Minibinder mutations against an AB hydrolase-1 domain-containing protein

The target, an AB hydrolase-1 domain-containing protein from Leotiomycetes: MSTKPSEYQFMLEALATNTNGLLHEIGIANATIMGHSMGGMLAGRYALMFPAETNRLVMVDPLGLENCIRNYQQSTYYSGTWEDSYDVWVYMLLSIYEGPLGDRFAWNMAATTDMVFTQPIIYELPNLKMESLLVVGDKDNTAIGKAWAPEAVKPLLGHYEILGKQVSAPIPGCTLVEFPELGHSPQIQDPESFHTVLLNWLP

The starting design, a 73-residue minibinder: GLSEMEKFYLRLFRHFLRRRRPDLSDEEVEKYARYALKAVLNPNPEDFTDEELEFVEFMIEQAKENGAFVILP

Computed backbone of the complex, before any changes:
């Protein structure tokens, strides 16, 4: 049976709900939501949960654009045996939790890894109802949990120059902006170009 | 100096102010953008002057009328 804390399995949705509750508490009915990396995944989740309250969505090199569990399942399919790739993933998280757990960094890393693996947004993104901007750095090779992926899967992970195009294509009203020479944090690497793109896109 | 995130916030606030208040001088835009930055970075109202709090109230009323811009961590 899983030893994960039950609260951590709903962390992404709980964070989005808390943000929504705060905005309601101060009387704000609508917002444009932006996020980078994990915050981009959270922004996407927020927009999917509260579409009537989201004016526009901005995701900058978001996490959650690929399904590591499905990739594990496909890599084992051709071996002639079927293994539960979810169980391998659970054991990876347990090894993080069972270490010397007095460190907030280790807990945050485990929670981030779990949200990326169990709560990917890629299959729900075509359901977005608002105008969205997807900004990617084409040199971004971020792939959470890649070290634990099967060797056959590792080369397939973290190709944002491919993921940006694949993910944005089925999203109604999505504008894709790619930075050919930038990586995971375009807003830091070339803030002037990023601000120009963002501010020209905003109403 | 300012961090890259602080610079990002200032550019966004200057853009918003110039679009909503084209009557403001460059000096006024810079002043109010820094009030907005301070409000983003400091949750303690005791650290704010009355003028700064009045501007924060103005920003909140604009967000109620026109929608907010929210950056998730």
């Amino acid at each position: 049976m899983s030893t994960k804390p039950s609260e951590y399995q709903f962390m992404l949705e709980a964070l989005a709900t808390n943000t929504n509750g705060l905005l309601h508490e101060i009387g704000i009915a609508n917002a444009t939501i932006m996020g980078h990396s994990m915050g981009g995944m959270l922004a996407g989740r927020y927009a999917l949960m509260f579409p009537a309250e989201t004016n526009r969505l901005v995701m900058v090199d978001p996490l959650g654009l690929e399904n590591c569990i499905r990739n594990y399942q496909q890599s084992t399919y051709y071996s002639g045996t079927w293994e539960d790739s979810y169980d391998v993933w659970v054991y990876m998280l347990l090894s993080i939790y069972e270490g010397p757990l007095g460190d907030r960094f280790a807990w945050n890393m485990a929670a981030t890894t779990d949200m990326v693996f169990t709560q990917p947004i890629i299959y729900e993104l075509p359901n977005l109802k608002m105008e969205s901007l997807l900004v990617v750095g084409d040199k971004d090779n971020t792939a959470i949990g890649k070290a634990w992926a099967p060797e056959a899967v590792k080369p397939l992970l973290g190709h944002y120059e491919i993921l940006g195009k694949q993910v944005s294509a089925p999203i109604p009203g999505c504008t894709l902006v790619e930075f050919p020479e930038l990586g995971h944090s375009p807003q830091i690497q070339d803030p002037e170009s990023f601000h120009t793109v963002l501010l020209n896109w905003l109403p | 100096g300012l961090s890259e995130m602080e610079k990002f916030y200032l550019r966004l606030f200057r853009h918003f102010l110039r679009r909503r208040r084209p009557d403001l001088s460059d000096e006024e835009v810079e002043k109010y953008a820094r009030y907005a930055l301070k409000a983003v970075l400091n949750p303690n109202p005791e650290d704010f002057t009355d003028e700064e709090l009045e501007f924060v109230e103005f920003m909140i009323e604009q967000a109620k009328e026109n929608g907010a811009f929210v950056i998730l961590p």

The site is a target strand running from Ala31 to His36, with helices on either side. The binder pairs its own strand, around Ala68 to Val70, with the target's, and lays its first helix across target Ile188, Phe194, His195, Leu198 and Leu199. Every structure and binding outcome here is predicted, and none is measured.

Step 1. Three mutations enter the starting design: tyrosine in place of Glu4, which touches target Ile188; leucine in place of Phe8, which rests on target Met34, Phe194, His195 and Leu198; and isoleucine in place of Val70, which meets target Leu23 and Ile33. For binding, the set is predicted to be beneficial, and it becomes the working design. Tyr4 adds target Gln187, Leu8 keeps Met34 and Phe194, and Ile70 preserves valine's contacts and backbone hydrogen bonds. Fuller packing at 4 or 70 may help, but no single mutation can be credited.

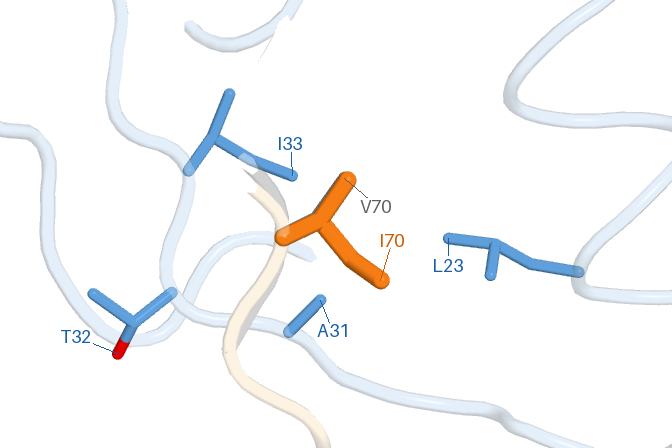
Isoleucine in place of Val70, with the old side chain gray, the new one orange, and target Leu23, Ala31, Thr32 and Ile33 blue. Throughout, dashed lines are the polar contacts of just the one model drawn; the description keeps to bonds found in a majority of the models.

Step 2. Proline goes in place of Leu8, a first-helix residue touching target Met34 and Phe194. Swapped into the working design, it impairs predicted binding and is dropped. Pro8 trades those partners for target Gln187, which binder Tyr4 loses. Proline lacks both leucine's reach and a backbone amide hydrogen, so it probably weakens the packing and the helix together.

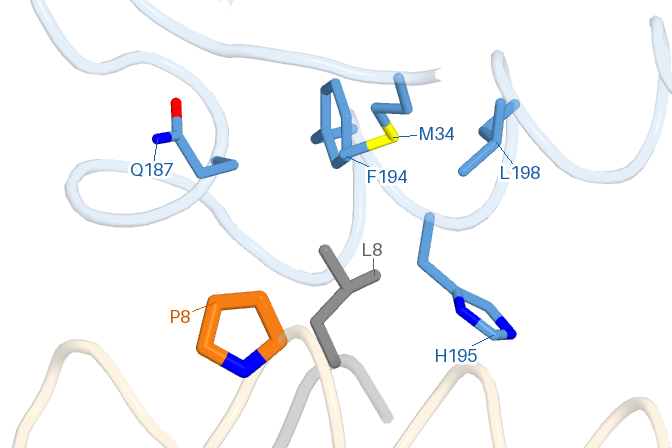
Proline in place of Leu8, with target Met34, Gln187 and Phe194.

Step 3. Threonine goes in place of Arg11, which forms a salt bridge with target Glu192 and lies against target His195 and Leu199. This first-helix mutation strengthens predicted binding and is kept. Thr11 gives up the salt bridge, holds the other contacts and hydrogen-bonds to His195. A short polar side chain may make this contact at less cost in flexibility than arginine.

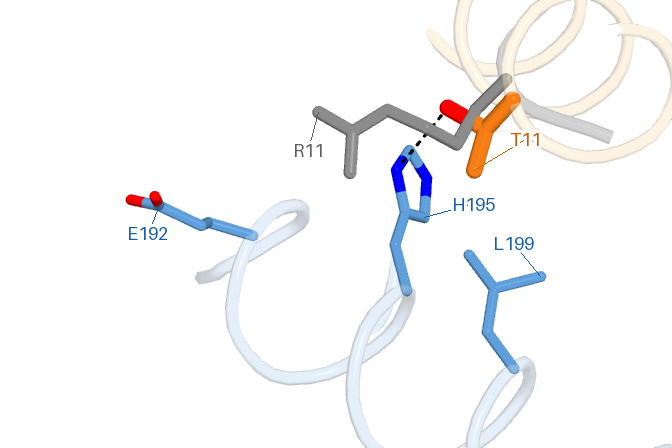
Threonine in place of Arg11, with target Glu192, His195 and Leu199.

Step 4. Valine goes in place of Leu72, which sits just past the binder's strand, against target Ile33, Leu42 and Ala43. Should the binder carry it, affinity is expected to hold about steady, so leucine stays. Val72 keeps those partners and the backbone hydrogen bond to target Met34, and adds target Gly39. Either aliphatic side chain seems to serve this pocket.

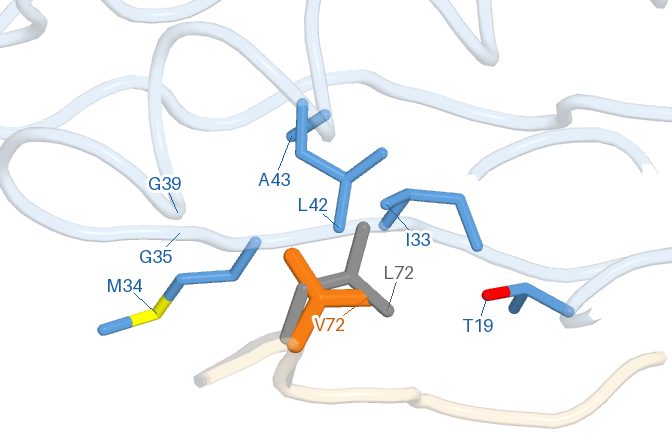
Valine in place of Leu72, with target Ile33, Gly39, Leu42 and Ala43.

Step 5. Alanine goes in place of Leu8, which contacts target Met34 and Phe194; valine in place of Ala63, on the third helix against target Ile28; and phenylalanine in place of Leu72, by target Ile33, Leu42 and Ala43. As for this trio, the binder is predicted to bind far worse, and it is discarded. The pose shifts: Ala8 only grazes target His195, Val63 stays on Ile28, and Phe72 adds target Thr19, Gly39 and Tyr46. Lost packing at 8 or crowding at 72 could be responsible.

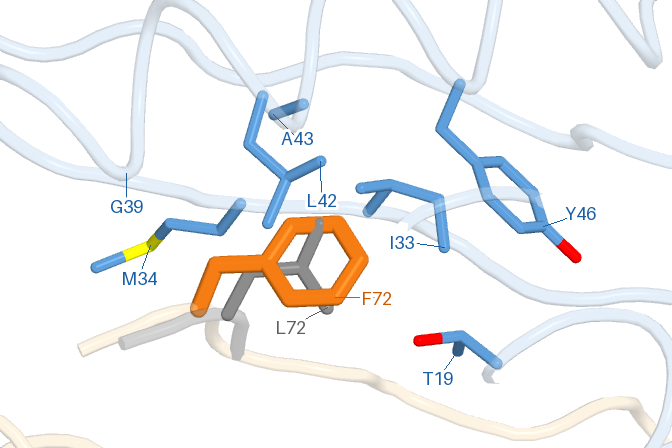
Phenylalanine in place of Leu72, with target Thr19, Ile33, Leu42 and Tyr46.

Step 6. Tyrosine goes in place of Leu8, which meets target Met34 and Phe194; tyrosine in place of Arg19, which brushes target Pro203; and histidine in place of Ala68, which touches target Ile28 and pairs with target Asn30 and Thr32. The predicted effect is a severe impairment, and none is kept. The binder no longer has a reliable placement. Rings at 8 or 68 may fit poorly, though the causes cannot be separated.

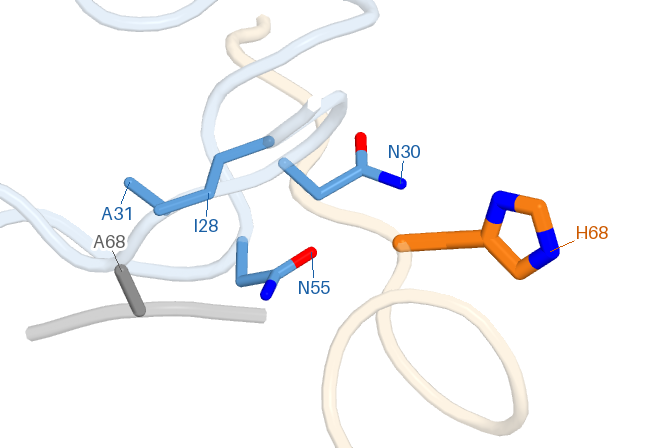
Histidine in place of Ala68, overlaid on the earlier pose, with target Ile28, Asn30, Ala31 and Asn55.

Step 7. Aspartate goes in place of Ala68, the strand residue beside target Ile28. For predicted binding it is detrimental, and alanine stays. Asp68 keeps that contact and the backbone bonds to target Asn30 and Thr32, while binder His15 gains a hydrogen bond to the backbone of target Pro203. The contacts do not explain the loss, but aspartate is a poor strand former and its charge may be unwelcome beside isoleucine.

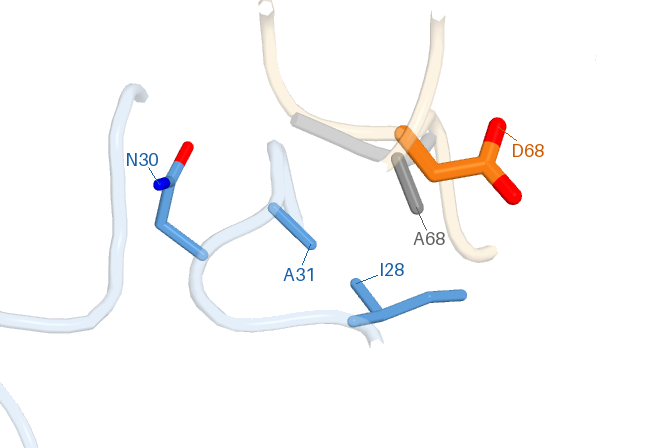
Aspartate in place of Ala68, with target Ile28, Asn30 and Ala31.

Step 8. Glutamate goes in place of Met5, a first-helix residue with no lasting target contact. In the working design, it boosts predicted binding and is adopted. Glu5 has no steady partner either, but binder Leu8 exchanges target Phe194 for His195 and Leu198. The benefit is presumably indirect: a negative charge near a helix's amino end can stabilize it, and may help this one settle.

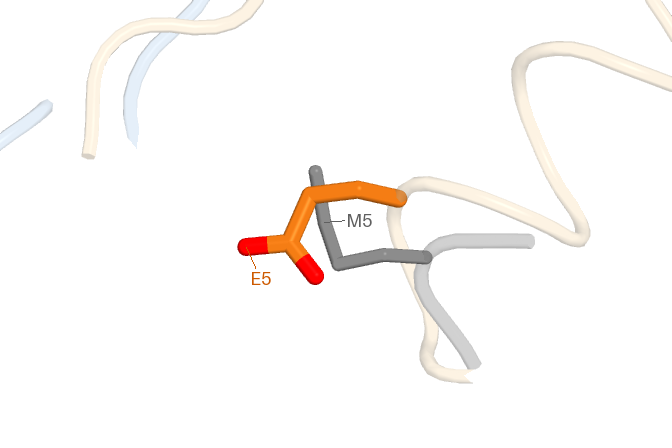
Glutamate in place of Met5, with no target residue near enough to draw.

Step 9. Phenylalanine goes in place of Leu12, which skims target Leu198, Leu199 and Leu202; alanine in place of Gly67, a loop residue grazing target Asn30 and Asn55; and alanine in place of Ile71, a strand residue just reaching target Met34. Together they greatly weaken predicted binding and are dropped. No dependable pose emerges. All three positions are marginal contacts, so the damage may lie in the binder's own shape.

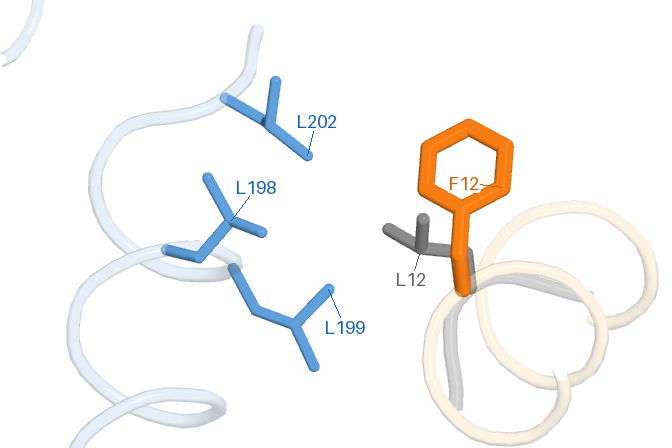
Phenylalanine in place of Leu12, overlaid on the earlier pose, with target Leu198, Leu199 and Leu202.

Step 10. Asparagine goes in place of Gly67, which leads into the binder's strand near target Asn30 and Asn55. With it, affinity is expected to fall, so glycine remains. Asn67 finds no steady partner. The loop may depend on glycine's small size or backbone freedom.

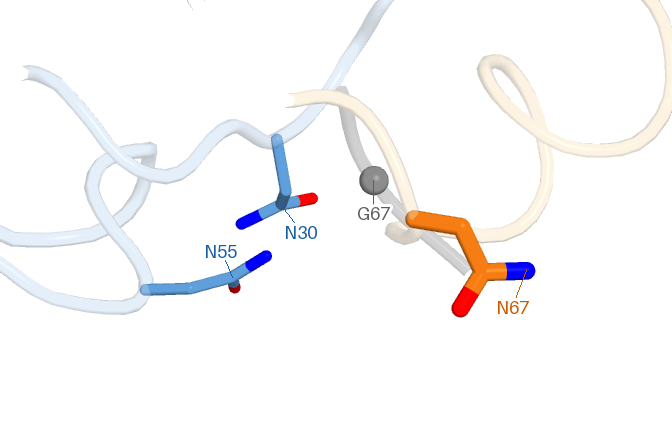
Asparagine in place of Gly67, with target Asn30 and Asn55.

Step 11. Alanine alone goes in place of Ile71, which lightly touches target Met34. The binder ends up binding far worse in the prediction, and isoleucine stays. Ala71 still grazes Met34, but binder Leu8 loses target His195 and Leu198. Isoleucine favors strands and may also brace the first helix. This mutation could account for much of the loss in step 9.

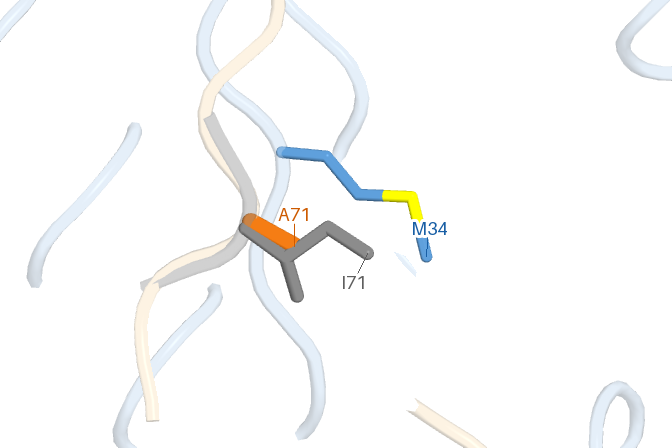
Alanine in place of Ile71, with target Met34.

Step 12. Leucine goes in place of Tyr4, which lies against target Gln187 and Ile188. The computed effect is a large impairment, and tyrosine is retained. Leu4 keeps Ile188 but trades Gln187 for target Pro191. Binder Leu8 and Phe69 lose target Leu198, and binder Thr11 loses its hydrogen bond to target His195. The broad tyrosine ring appears to help seat the whole helix.

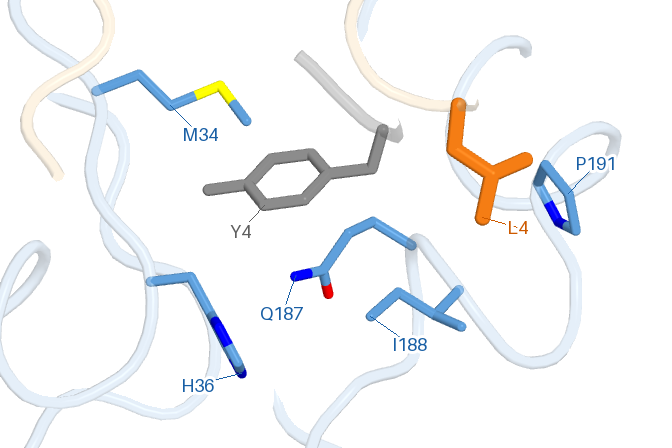
Leucine in place of Tyr4, with target Gln187, Ile188 and Pro191.

Step 13. Leucine goes in place of Phe69, the strand residue covering target Thr32, Met34, Leu198 and Leu202. For binding, it is predicted to be strongly detrimental and is dropped. Leu69 misses Leu198, while binder Leu8 slips from target Met34, His195 and Leu198 onto Phe194. The ring probably fills the space between the target's strand and helix better than leucine can.

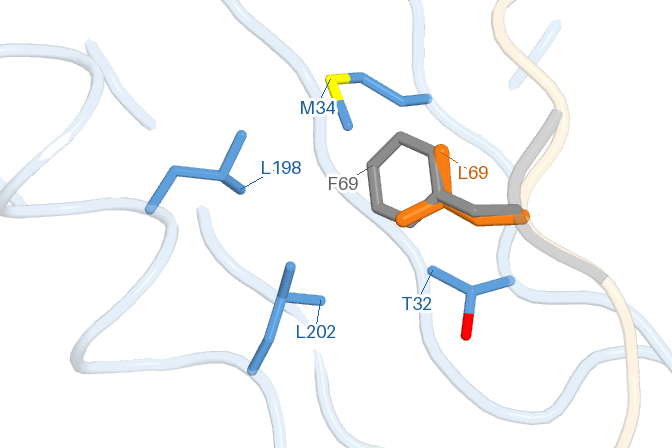
Leucine in place of Phe69, with target Thr32, Met34, Leu198 and Leu202.

Step 14. Arginine goes in place of Leu8, which now touches target Met34, His195 and Leu198. Swapped in, it sharply impairs predicted binding, so leucine stays. Arg8 retains only His195. Binder Tyr4 loses target Gln187, and binder Thr11 loses target Leu199 and its hydrogen bond to His195. A long charged side chain likely suits this largely nonpolar patch badly.

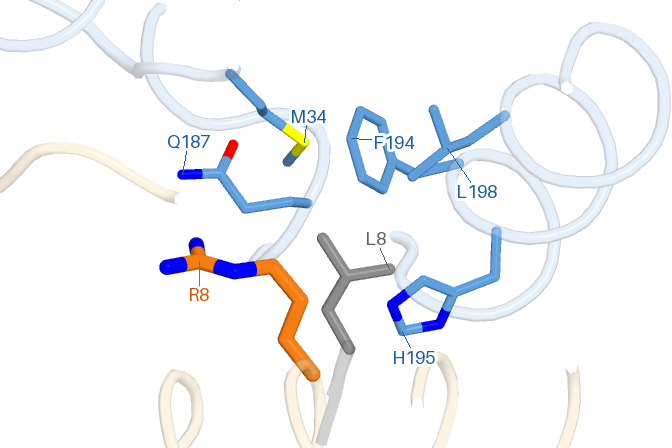
Arginine in place of Leu8, with target Met34, Phe194, His195 and Leu198.

Step 15. Asparagine goes in place of Arg19, which hydrogen-bonds to the backbone of target Pro203. This first-helix mutation leaves predicted binding about as is and is not adopted. Asn19 makes no lasting contact, suggesting that the exposed bond at the rim contributes little.

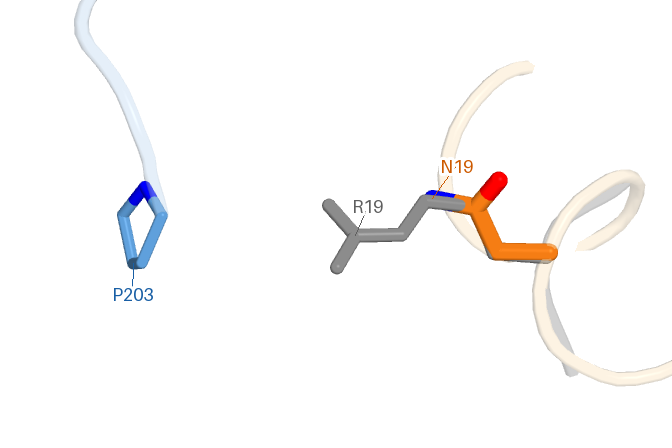
Asparagine in place of Arg19, with target Pro203.

Step 16. Tyrosine goes in place of Leu8, which contacts target Met34, His195 and Leu198; methionine in place of Arg19, bonded to target Pro203; and alanine in place of the terminal Pro73, which brushes target Gly39. With all three, affinity is expected to fall steeply, and they are discarded. The binder cannot be placed with confidence. Tyr8, shared with step 6, is a suspect because its hydroxyl could be buried, but it is never tested alone.

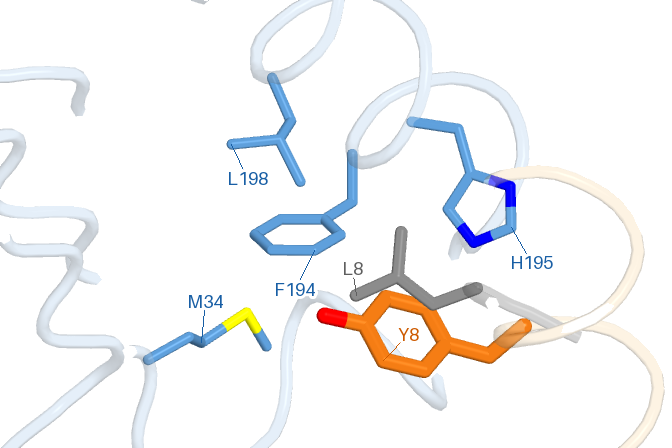
Tyrosine in place of Leu8, overlaid on the earlier pose, with target Met34, Phe194, His195 and Leu198.

Step 17. Leucine goes in place of Tyr4, beside target Gln187 and Ile188. On the third helix, arginine goes in place of Ala63 and tyrosine in place of Lys64, which touch target Ile28 and Gly27 respectively. The binder ends up with far worse predicted binding, and the set is dropped. Its pose is uncertain. Leu4 alone causes a large loss in step 12, so this says little about the other two.

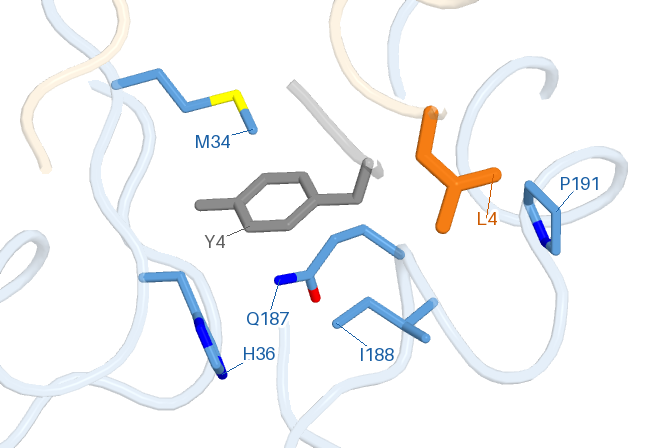
Leucine in place of Tyr4, with target Gln187, Ile188 and Pro191.

Step 18. Glutamate goes in place of Lys7, which grazes target His195; leucine in place of Phe69, which covers target Thr32, Met34, Leu198 and Leu202; and leucine in place of Ile71, at the edge of Met34. The predicted effect is a major impairment, and none is kept. Glu7 remains marginal and Leu71 sits closer against Met34, but Leu69 loses Met34 and Leu198. Binder Leu8 again trades target His195 and Leu198 for Phe194. Leu69 may suffice to explain the loss, as in step 13.

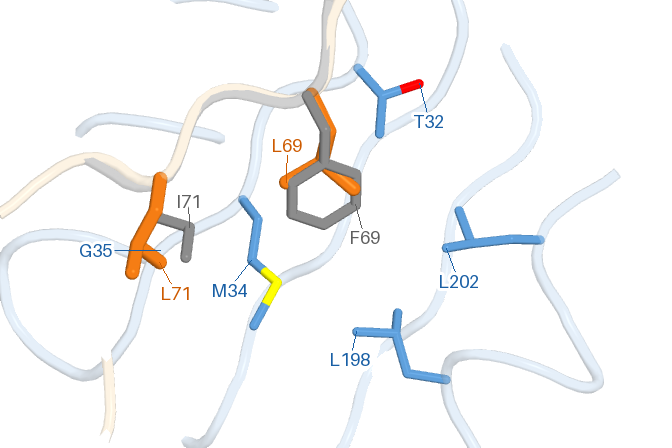
Leucine in place of Phe69 and Ile71, with target Thr32, Met34, Leu198 and Leu202.

The best design overall comes from step 8 and carries Tyr4, Glu5, Leu8, Thr11 and Ile70. It is predicted to bind far better than the start, with a confidently modelled interface.

Its sequence: GLSYEEKLYLTLFRHFLRRRRPDLSDEEVEKYARYALKAVLNPNPEDFTDEELEFVEFMIEQAKENGAFIILP

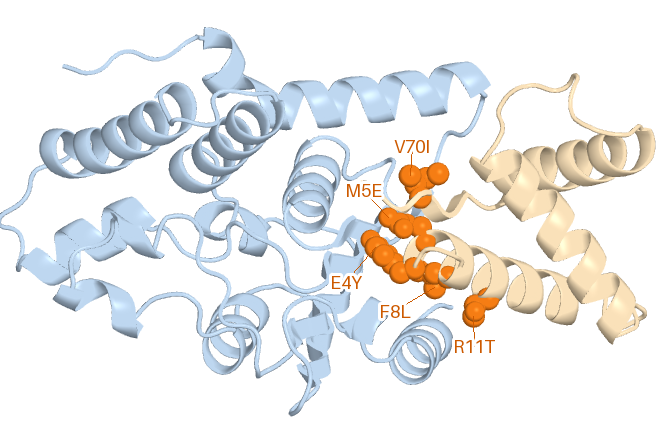
The final complex, with the target pale blue, the binder pale orange and the side chains that differ from the start as orange spheres.

The predictions favor a binder that pairs its backbone with target Asn30, Thr32 and Met34 and covers the nonpolar surface on both sides. Along that segment, they favor small Ala68 by target Ile28, aromatic Phe69 reaching target Leu198, and aliphatic residues at 70 and 72 around target Ile33, with leucine or valine serving at 72. On the first helix, they favor Tyr4 against target Gln187 and Ile188, Leu8 against target Met34 and Leu198, and short, polar Thr11 bonded to target His195.

Binder residues with little direct contact also count: the predictions prefer glutamate at 5, glycine at 67 and isoleucine at 71, while Arg19 appears replaceable. They argue against proline or arginine at 8, leucine at 4 or 69, asparagine at 67, aspartate at 68 and alanine at 71, with tyrosine at 8 under suspicion.